Mutating an antibody Fv against transcription elongation factor SPT4 homolog

The target was transcription elongation factor SPT4 homolog from Mesangiospermae: MGSAPAQIPTSFGHELRACLRCRLVKTYDQFRDAGCENCPFFKMEEDHERIVEVTTPNFNGIISVMDPSRSWAARWLRIGKFAPGCYTLAVSEPLTEEMQHVCQEERVQYVPPKRM

The starting Fv, numbered sequentially along each chain, was: VH: DVQLQESGPSLVKPSQTLSLTCSVTGDTSRTRAWSWIRKFPGNRLEYMGYVRYSGSTNYNPSLKSRISITRDTSKNQYYLDLNSVTTEDTATYYCANRGLRYWGQGTLVTVSA VL: DIVLTQSPATLSVTPGNSVSLSCRASQSIDKFLHWYQQKSHESPRLLIKYASERASGIPSRFRGRGRGTRFRLSINSVETEDFGMYFCQQFITILKTFGGGTKLEIK

Predicted complex (target, then binder):
């Protein structure tokens, strides 16, 4: 089961957001239309409050990763198991406790950001 | 495919608790949240609040002392309780998803002595 | 605390004519505004999402525009089935609020 690539951001402006779990970077509209390719269990499509809850505009750095499973950068960033796509180096806030619980129920890994 | 239906009494006396049920079919996702909205005579709409599958809630501050929204996930049902009602609570009550894309048919509740 | 002010309160129109409805927000809500139609004895129906995108199944005569604090809903060549109430609704905050509505009625 190969990973299909995630969408690539259609613009690189103030509408970019990063997924708080997997750090995938897309525009708000891309998250609204198709969700996070790595986190379908968030069910964020067409749900503004969920999008704001599980994504953030507050992130630092963007890297394009075409083969995450074989990339030293992807291993360092802990995205080696995620779809090819654009990822942020860091997000400045964790998932809410409610959404961390969702990750636990879905049996998927969540690693909170390191303290600055 | 998502369908919502409100049920409950159409007449409630002042000072009693207004209690309504929203039955949801076609969506049992654990990540969804369900809302109550009411429309007063004169066509004013008021968002009342929502409950998540987990049971966590968010209420309109104007109702916070009187409102309770709960759920029974085994029945996929969501409940509104509004305490200490007055005639000002006469309205058509709707349930909907949190994003307000899917709405129930609405139920008119009259508060009258 | 975001107040939406709709105008006019009532709009009388002959079928075939076009109309424009206004919704103003007390502070910027960016594009996070929906428009709903509610006909007599029916539930609200989502017409326009995100200020400008027609919801599924909505005829092309309905058009939304705006961003920030000023929004409009246009209906080209009003049809008899279009009469009823129209509401704008902001969702930038958790506490969703609605405009007071515009009643579209036959002239």
């Amino acid at each position: 089961m190969g990973s299909a690539p995630a969408q690539i951001p259609t613009s690189f402006g103030h509408e970019l957001r990063a997924c708080l779990r997997c750090r995938l970077v897309k525009t708000y509209d891309q998250f609204r239309d198709a969700g996070c390719e790595n986190c379908p269990f968030f069910k964020m499509e067409e749900d503004h409050e969920r999008i704001v809850e599980v994504t953030t505009p507050n992130f630092n750095g963007i890297i394009s990763v075409m083969d995450p499973s074989r990339s030293w950068a992807a291993r360092w960033l802990r995205i080696g198991k995620f779809a090819p796509g654009c990822y942020t180096l860091a997000v400045s806030e964790p998932l809410t406790e409610e959404m961390q619980h969702v990750c636990q129920e879905e049996r998927v890994q969540y690693v909170p950001p390191k303290r600055m | 495919d998502v369908q919502l239906q409100e049920s409950g009494p159409s007449l409630v006396k002042p000072s009693q608790t207004l209690s309504l049920t929203c039955s949801v079919t076609g969506d049992t996702s654990r990540t969804r949240a369900w809302s109550w909205i009411r429309k007063f005579p004169g066509n004013r709409l008021e968002y009342m609040g929502y409950v998540r599958y987990s049971g966590s809630t968010n209420y309109n501050p104007s109702l916070k002392s009187r409102i309770s929204i709960t759920r029974d996930t085994s029945k996929n049902q969501y409940y509104l309780d509004l305490n200490s009602v007055t005639t000002e609570d006469t309205a058509t009550y709707y349930c909907a998803n949190r994003g307000l894309r899917y709405w129930g048919q609405g139920t008119l509740v009259t508060v009258s002595a | 605390d975001i107040v939406l002010t709709q105008s006019p309160a009532t709009l009388s129109v002959t079928p075939g004519n076009s109309v424009s409805l206004s919704c103003r927000a007390s502070q910027s809500i960016d594009k996070f505004l929906h428009w709903y139609q509610q006909k007599s004895h029916e539930s609200p129906r989502l017409l326009i999402k995100y200020a400008s995108e027609r919801a599924s199944g909505i005829p092309s005569r309905f058009r939304g525009r705006g961003r920030g604090t000023r929004f409009r809903l246009s209906i080209n060549s009003v049809e008899t089935e279009d009469f009823g109430m129209y509401f704008c609704q902001q969702f930038i905050t958790i506490l969703k609020t609605f405009g007071g509505g515009t009643k579209l009625e036959i002239k």

Nothing was measured in the laboratory; every structure and every effect on binding was predicted by a model.

1. VH S54R with VL Y50E and F91I — predicted call: far worse. In the parent sequence, VH S54 hydrogen-bonded to target E98, VL Y50 lay against target Y28 and R32, and VL F91 rested on target H48. The variant could not be placed reliably, so its contacts were unknown. Losing two aromatic rings may have hurt, but no single mutation could be blamed.

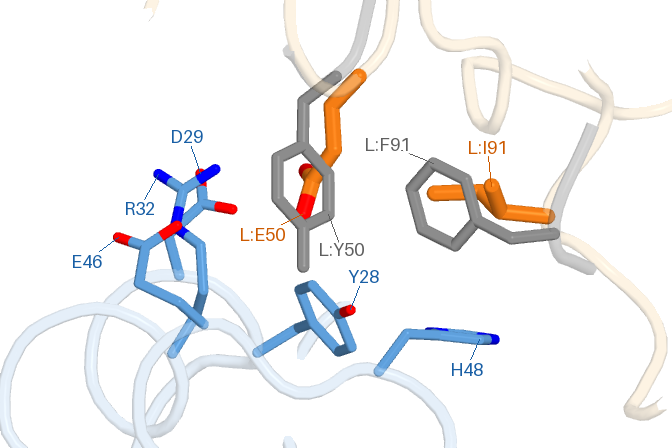
VL Y50E and F91I are overlaid on the parent pose near target Y28, R32 and H48, with old side chains gray, new ones orange and target residues blue. Only one of the repeated predictions is pictured each time, with dashes for its possible hydrogen bonds; the description keeps to bonds found in a majority of the models.

2. The VL F91L mutant was classified as strongly affinity-reducing in the prediction. This CDR-L3 phenylalanine had packed against target H48 and hydrogen-bonded to it through the backbone. Leucine gave no dependable pose, suggesting that hydrophobicity alone could not replace a flat ring against the histidine.

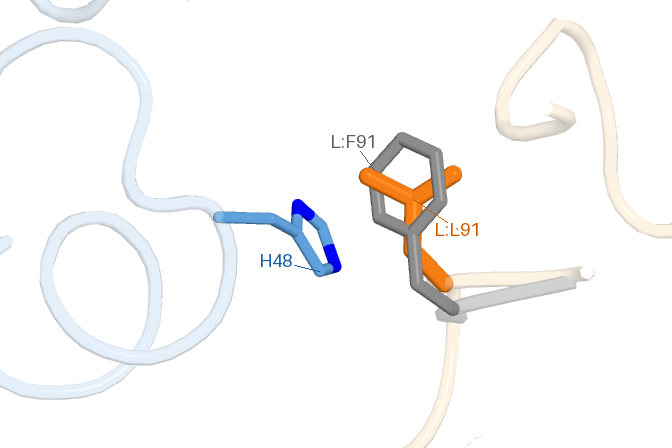
VL F91L is overlaid on the parent pose beside target H48.

3. For the variant with VH S56A and VL F32Y and Y50H, predicted affinity declined sharply. VH S56 had only grazed target E98, whereas the two VL rings had covered target Y28, R32 and H48. The new binding mode was uncertain. An added hydroxyl or a smaller, more polar ring may have disturbed that patch.

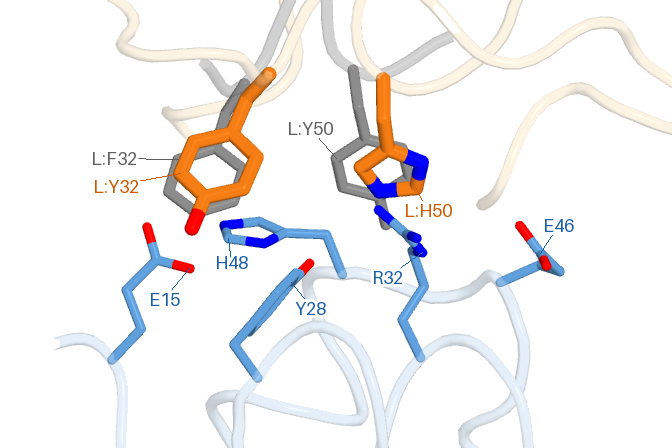
VL Y50H and F32Y are shown with target Y28, R32, E46 and H48.

4. When VL F32V was introduced, the modelled complex was much weaker. From CDR-L1, the phenylalanine had touched both target Y28 and H48. No reliable pose emerged for valine, whose short, branched side chain probably could not span the two rings.

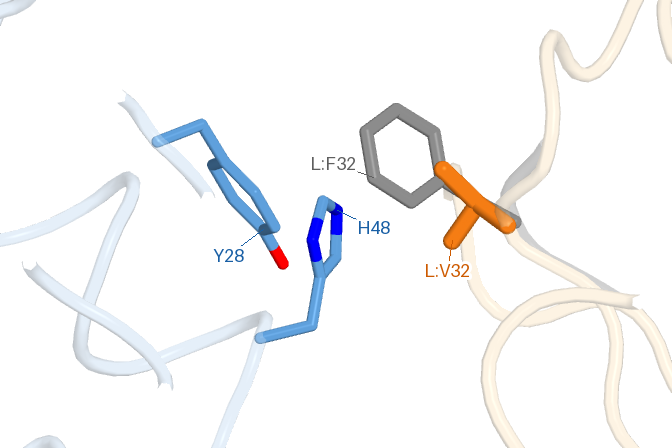
VL F32V is shown with target Y28 and H48.

5. VH R30Y and R98K with VL Y50G, against the parent sequence: a large predicted advantage to the parent. VH R30 had hardly reached target E105, but VH R98 in CDR-H3 had formed salt bridges with target D47 and E49. The variant's placement was unresolved. Lysine has less reach than arginine, and glycine removed the ring facing target Y28 and R32; either could have contributed.

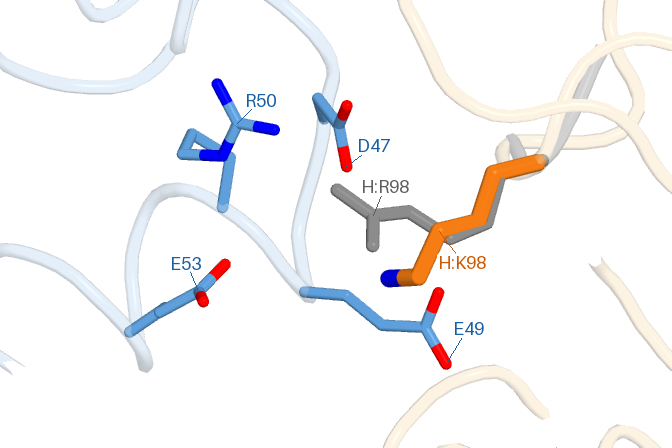
VH R98K is overlaid on the parent pose near target D47, E49, R50 and E53.

6. VL F91Y — predicted call: worse. Tyrosine retained the ring that had met target H48, yet gave no trustworthy pose. The loss was milder than with leucine, which suggested that the ring mattered and that the extra hydroxyl was poorly accommodated.

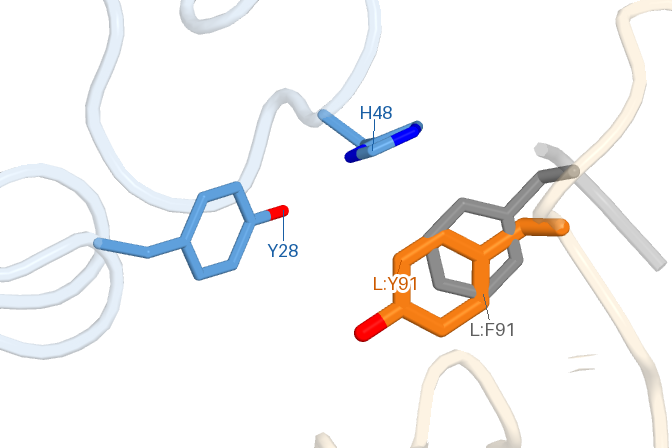
VL F91Y is shown with target Y28 and H48.

7. The mutant combining VH S54N with VL Y50E and E53N was predicted to be affinity-reducing. In CDR-L2, Y50 had hydrogen-bonded to target Y28, and E53 had formed a salt bridge with target R32. The mutations removed that ring, relocated the negative charge and replaced the VH serine bonded to target E98. Without a credible pose, their individual effects stayed unclear.

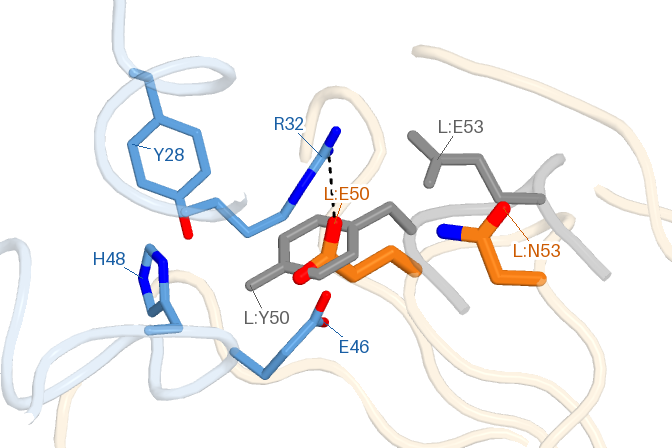
VL Y50E and E53N are shown with target Y28, R32, E46 and H48.

8. For the VH R30N variant, predicted affinity improved. The CDR-H1 arginine had brushed target E105, and asparagine made similarly faint contact with target K43, so the contacts did not explain the gain. Less positive charge near that lysine may have helped. This variant became the parent sequence.

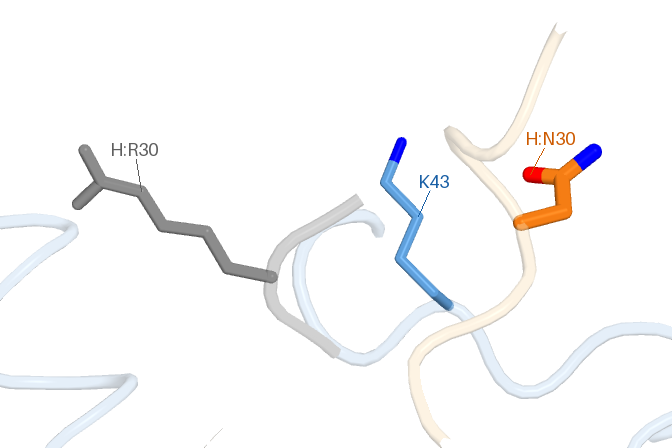
VH R30N is shown near target K43, with the previous binder overlaid on the new pose.

9. When VH R32Q and S56R and VL I94P were introduced, the modelled complex was tighter. VH R32 had sat near the like charge of target R50, whereas glutamine packed against target K43. In CDR-H2, R56 replaced a hydrogen bond to target E98 with a salt bridge. VL P94 leaned on target E49, where isoleucine had made no lasting contact. VH S29 also gained a backbone hydrogen bond to target K43, and VH Y50 met target E49, although VH R52 now lay near target R50. Better charge matching and added packing plausibly shared the credit, and all three mutations were carried forward.

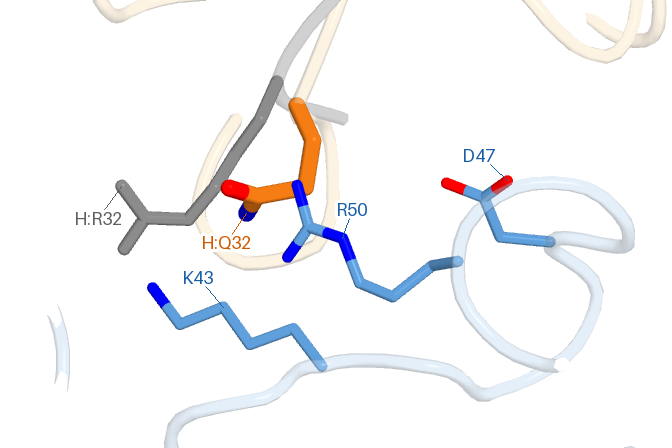
VH R32Q is shown with target K43, D47 and R50.

10. VH R52F with VL Y50H and E53D, against the parent sequence: predicted binding heavily favored the parent. VH F52 still touched target E98 but lacked arginine's salt bridges to target E53 and E98. VL H50 hydrogen-bonded to target Y28 and R32 but stopped packing against Y28, while VL D53 preserved the bridge to target R32. Packing at target K43 and E49 also diminished. New polar contacts elsewhere, including bridges from VH R56 and R98 to target E53, apparently did not compensate.

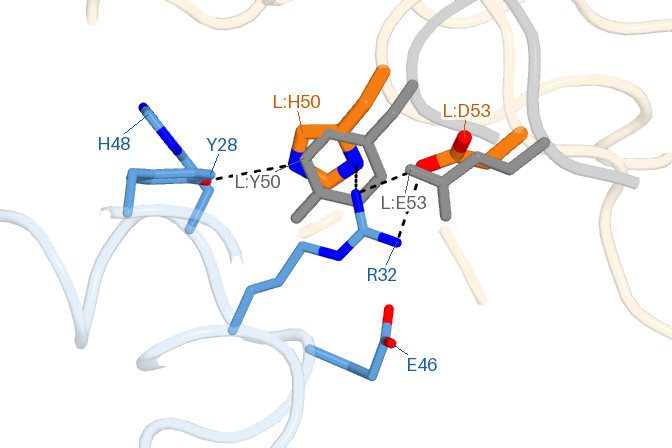
VL Y50H and E53D are shown with target Y28, R32, E46 and H48.

11. VL K49Q, Y50G and F91W — predicted call: far worse. The framework lysine had paired with target E46, a salt bridge that glutamine cannot make. Glycine removed the neighboring ring, and tryptophan enlarged the one facing target H48. No convincing pose was found, so tryptophan's own effect remained unknown.

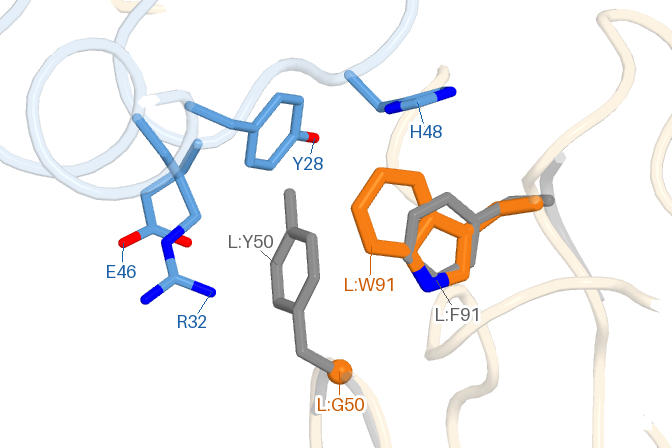
VL F91W and Y50G are overlaid on the parent pose near target Y28, R32, E46 and H48.

12. The mutant with VH Y50L and R52K and VL I92L was predicted to be roughly affinity-neutral. VH L50 scarcely reached target E49, against which tyrosine had packed. VH K52 kept the bridge to target E98, losing both the bridge to target E53 and the proximity to target R50. VL residue 92 stayed marginal at target H48. With small contact changes elsewhere, gains and losses may have cancelled, and the parent sequence was retained.

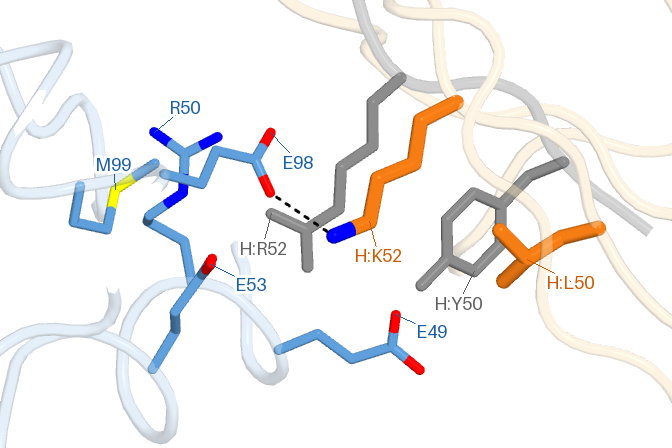
VH R52K and Y50L are shown with target E49, R50, E53 and E98.

13. For the variant with VH R56A and VL K31G and F32L, predicted affinity fell steeply. VH R56 had bridged to target E98, and VL K31 to target D29, albeit close to target R32. Both charges were gone, and the pose was indeterminate. The result was consistent with a need for the ring at VL 32, as valine had suggested, but did not isolate it.

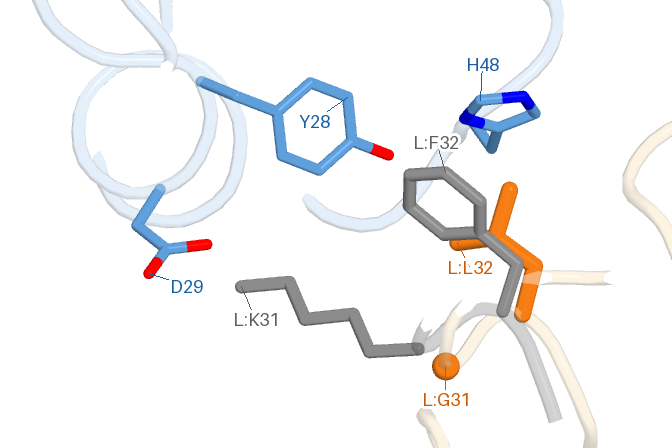
VL F32L and K31G are shown with target Y28, D29 and H48.

14. When VH Q32D, R98I and G99S were introduced, the computed complex was tighter. VH D32 traded packing at target K43 for a salt bridge with target R50, despite lying near target D47. VH I98 gave up bridges to target D47 and E49 but packed against D47 and removed a positive charge beside target R50. VH S99 added contact with target E46. Meanwhile, VH R52 switched from target E53 and E98 to D47, VH R56 gained a bridge to target E49 while nearing R50, and VL Y50 lost its hydrogen bond to target Y28. Pairing target R50 with an acid may have helped, though no mutation was tested alone. All three entered the parent sequence.

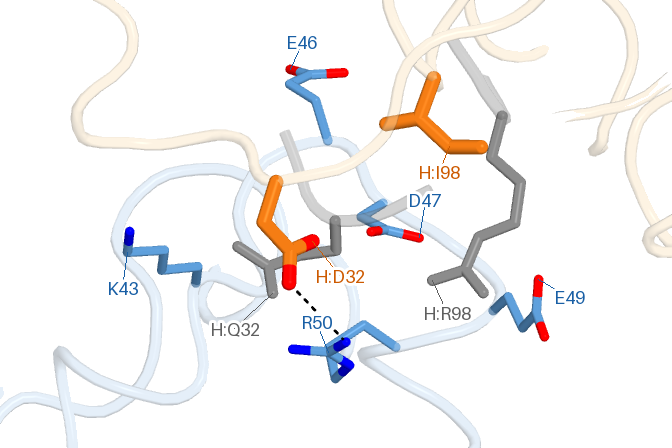
VH Q32D and R98I are shown with target K43, E46, D47, E49 and R50.

15. VH R52K, R56S and S99G, against the parent sequence: a predicted advantage to the parent. VH R56 had bridged to target E49, E53 and E98, whereas serine only hydrogen-bonded to E98. Glycine lost the contact with target E46. The pose shifted, with VH K52 pairing with target E53 and E98 instead of D47 and E49, and VH Y50 releasing target E49. Since R52K had appeared in a neutral variant, albeit on another parent, the other two mutations seemed likelier causes.

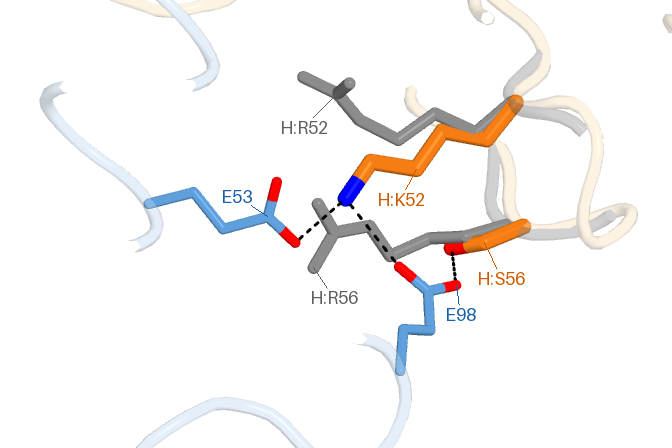
VH R56S and R52K are shown near target E53 and E98, with the previous binder overlaid on the new pose.

The best design was variant 14, carrying VH R30N, R32D, S56R, R98I and G99S with VL I94P. It had a confidently modelled interface and was predicted to bind far better than the starting Fv: VH: DVQLQESGPSLVKPSQTLSLTCSVTGDTSNTDAWSWIRKFPGNRLEYMGYVRYSGRTNYNPSLKSRISITRDTSKNQYYLDLNSVTTEDTATYYCANISLRYWGQGTLVTVSA VL: DIVLTQSPATLSVTPGNSVSLSCRASQSIDKFLHWYQQKSHESPRLLIKYASERASGIPSRFRGRGRGTRFRLSINSVETEDFGMYFCQQFITPLKTFGGGTKLEIK

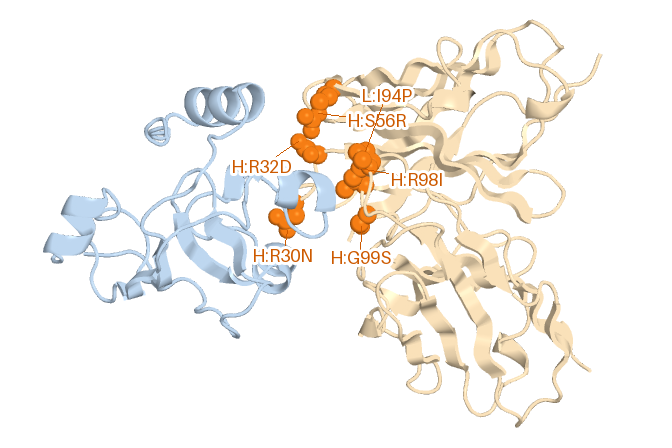
The final complex is shown with the target pale blue, the binder pale orange and side chains that differ from the start as orange spheres.

The predictions favored an aromatic VL surface over target Y28, R32 and H48. Phenylalanine at VL 32 and 91 had the clearest support, from single mutations. Every variant replacing VL Y50 also lost ground, though always alongside other changes. Around these rings, VL K31, K49 and E53 supplied opposite charges for target D29, E46 and R32, respectively.

In VH, where the evidence came mostly from combined mutations, the predictions favored arginines at 52 and 56 facing target D47, E49, E53 and E98, an acid at 32 for target R50, and neutral asparagine at 30. Uncharged VH Y50, I98 and S99 and VL P94 provided packing along target E46, D47 and E49. The models argued against shrinking the VL rings, adding a hydroxyl at VL 91, stripping the positive charges from CDR-H2, or crowding target K43 and R50 with arginines from CDR-H1 and CDR-H3.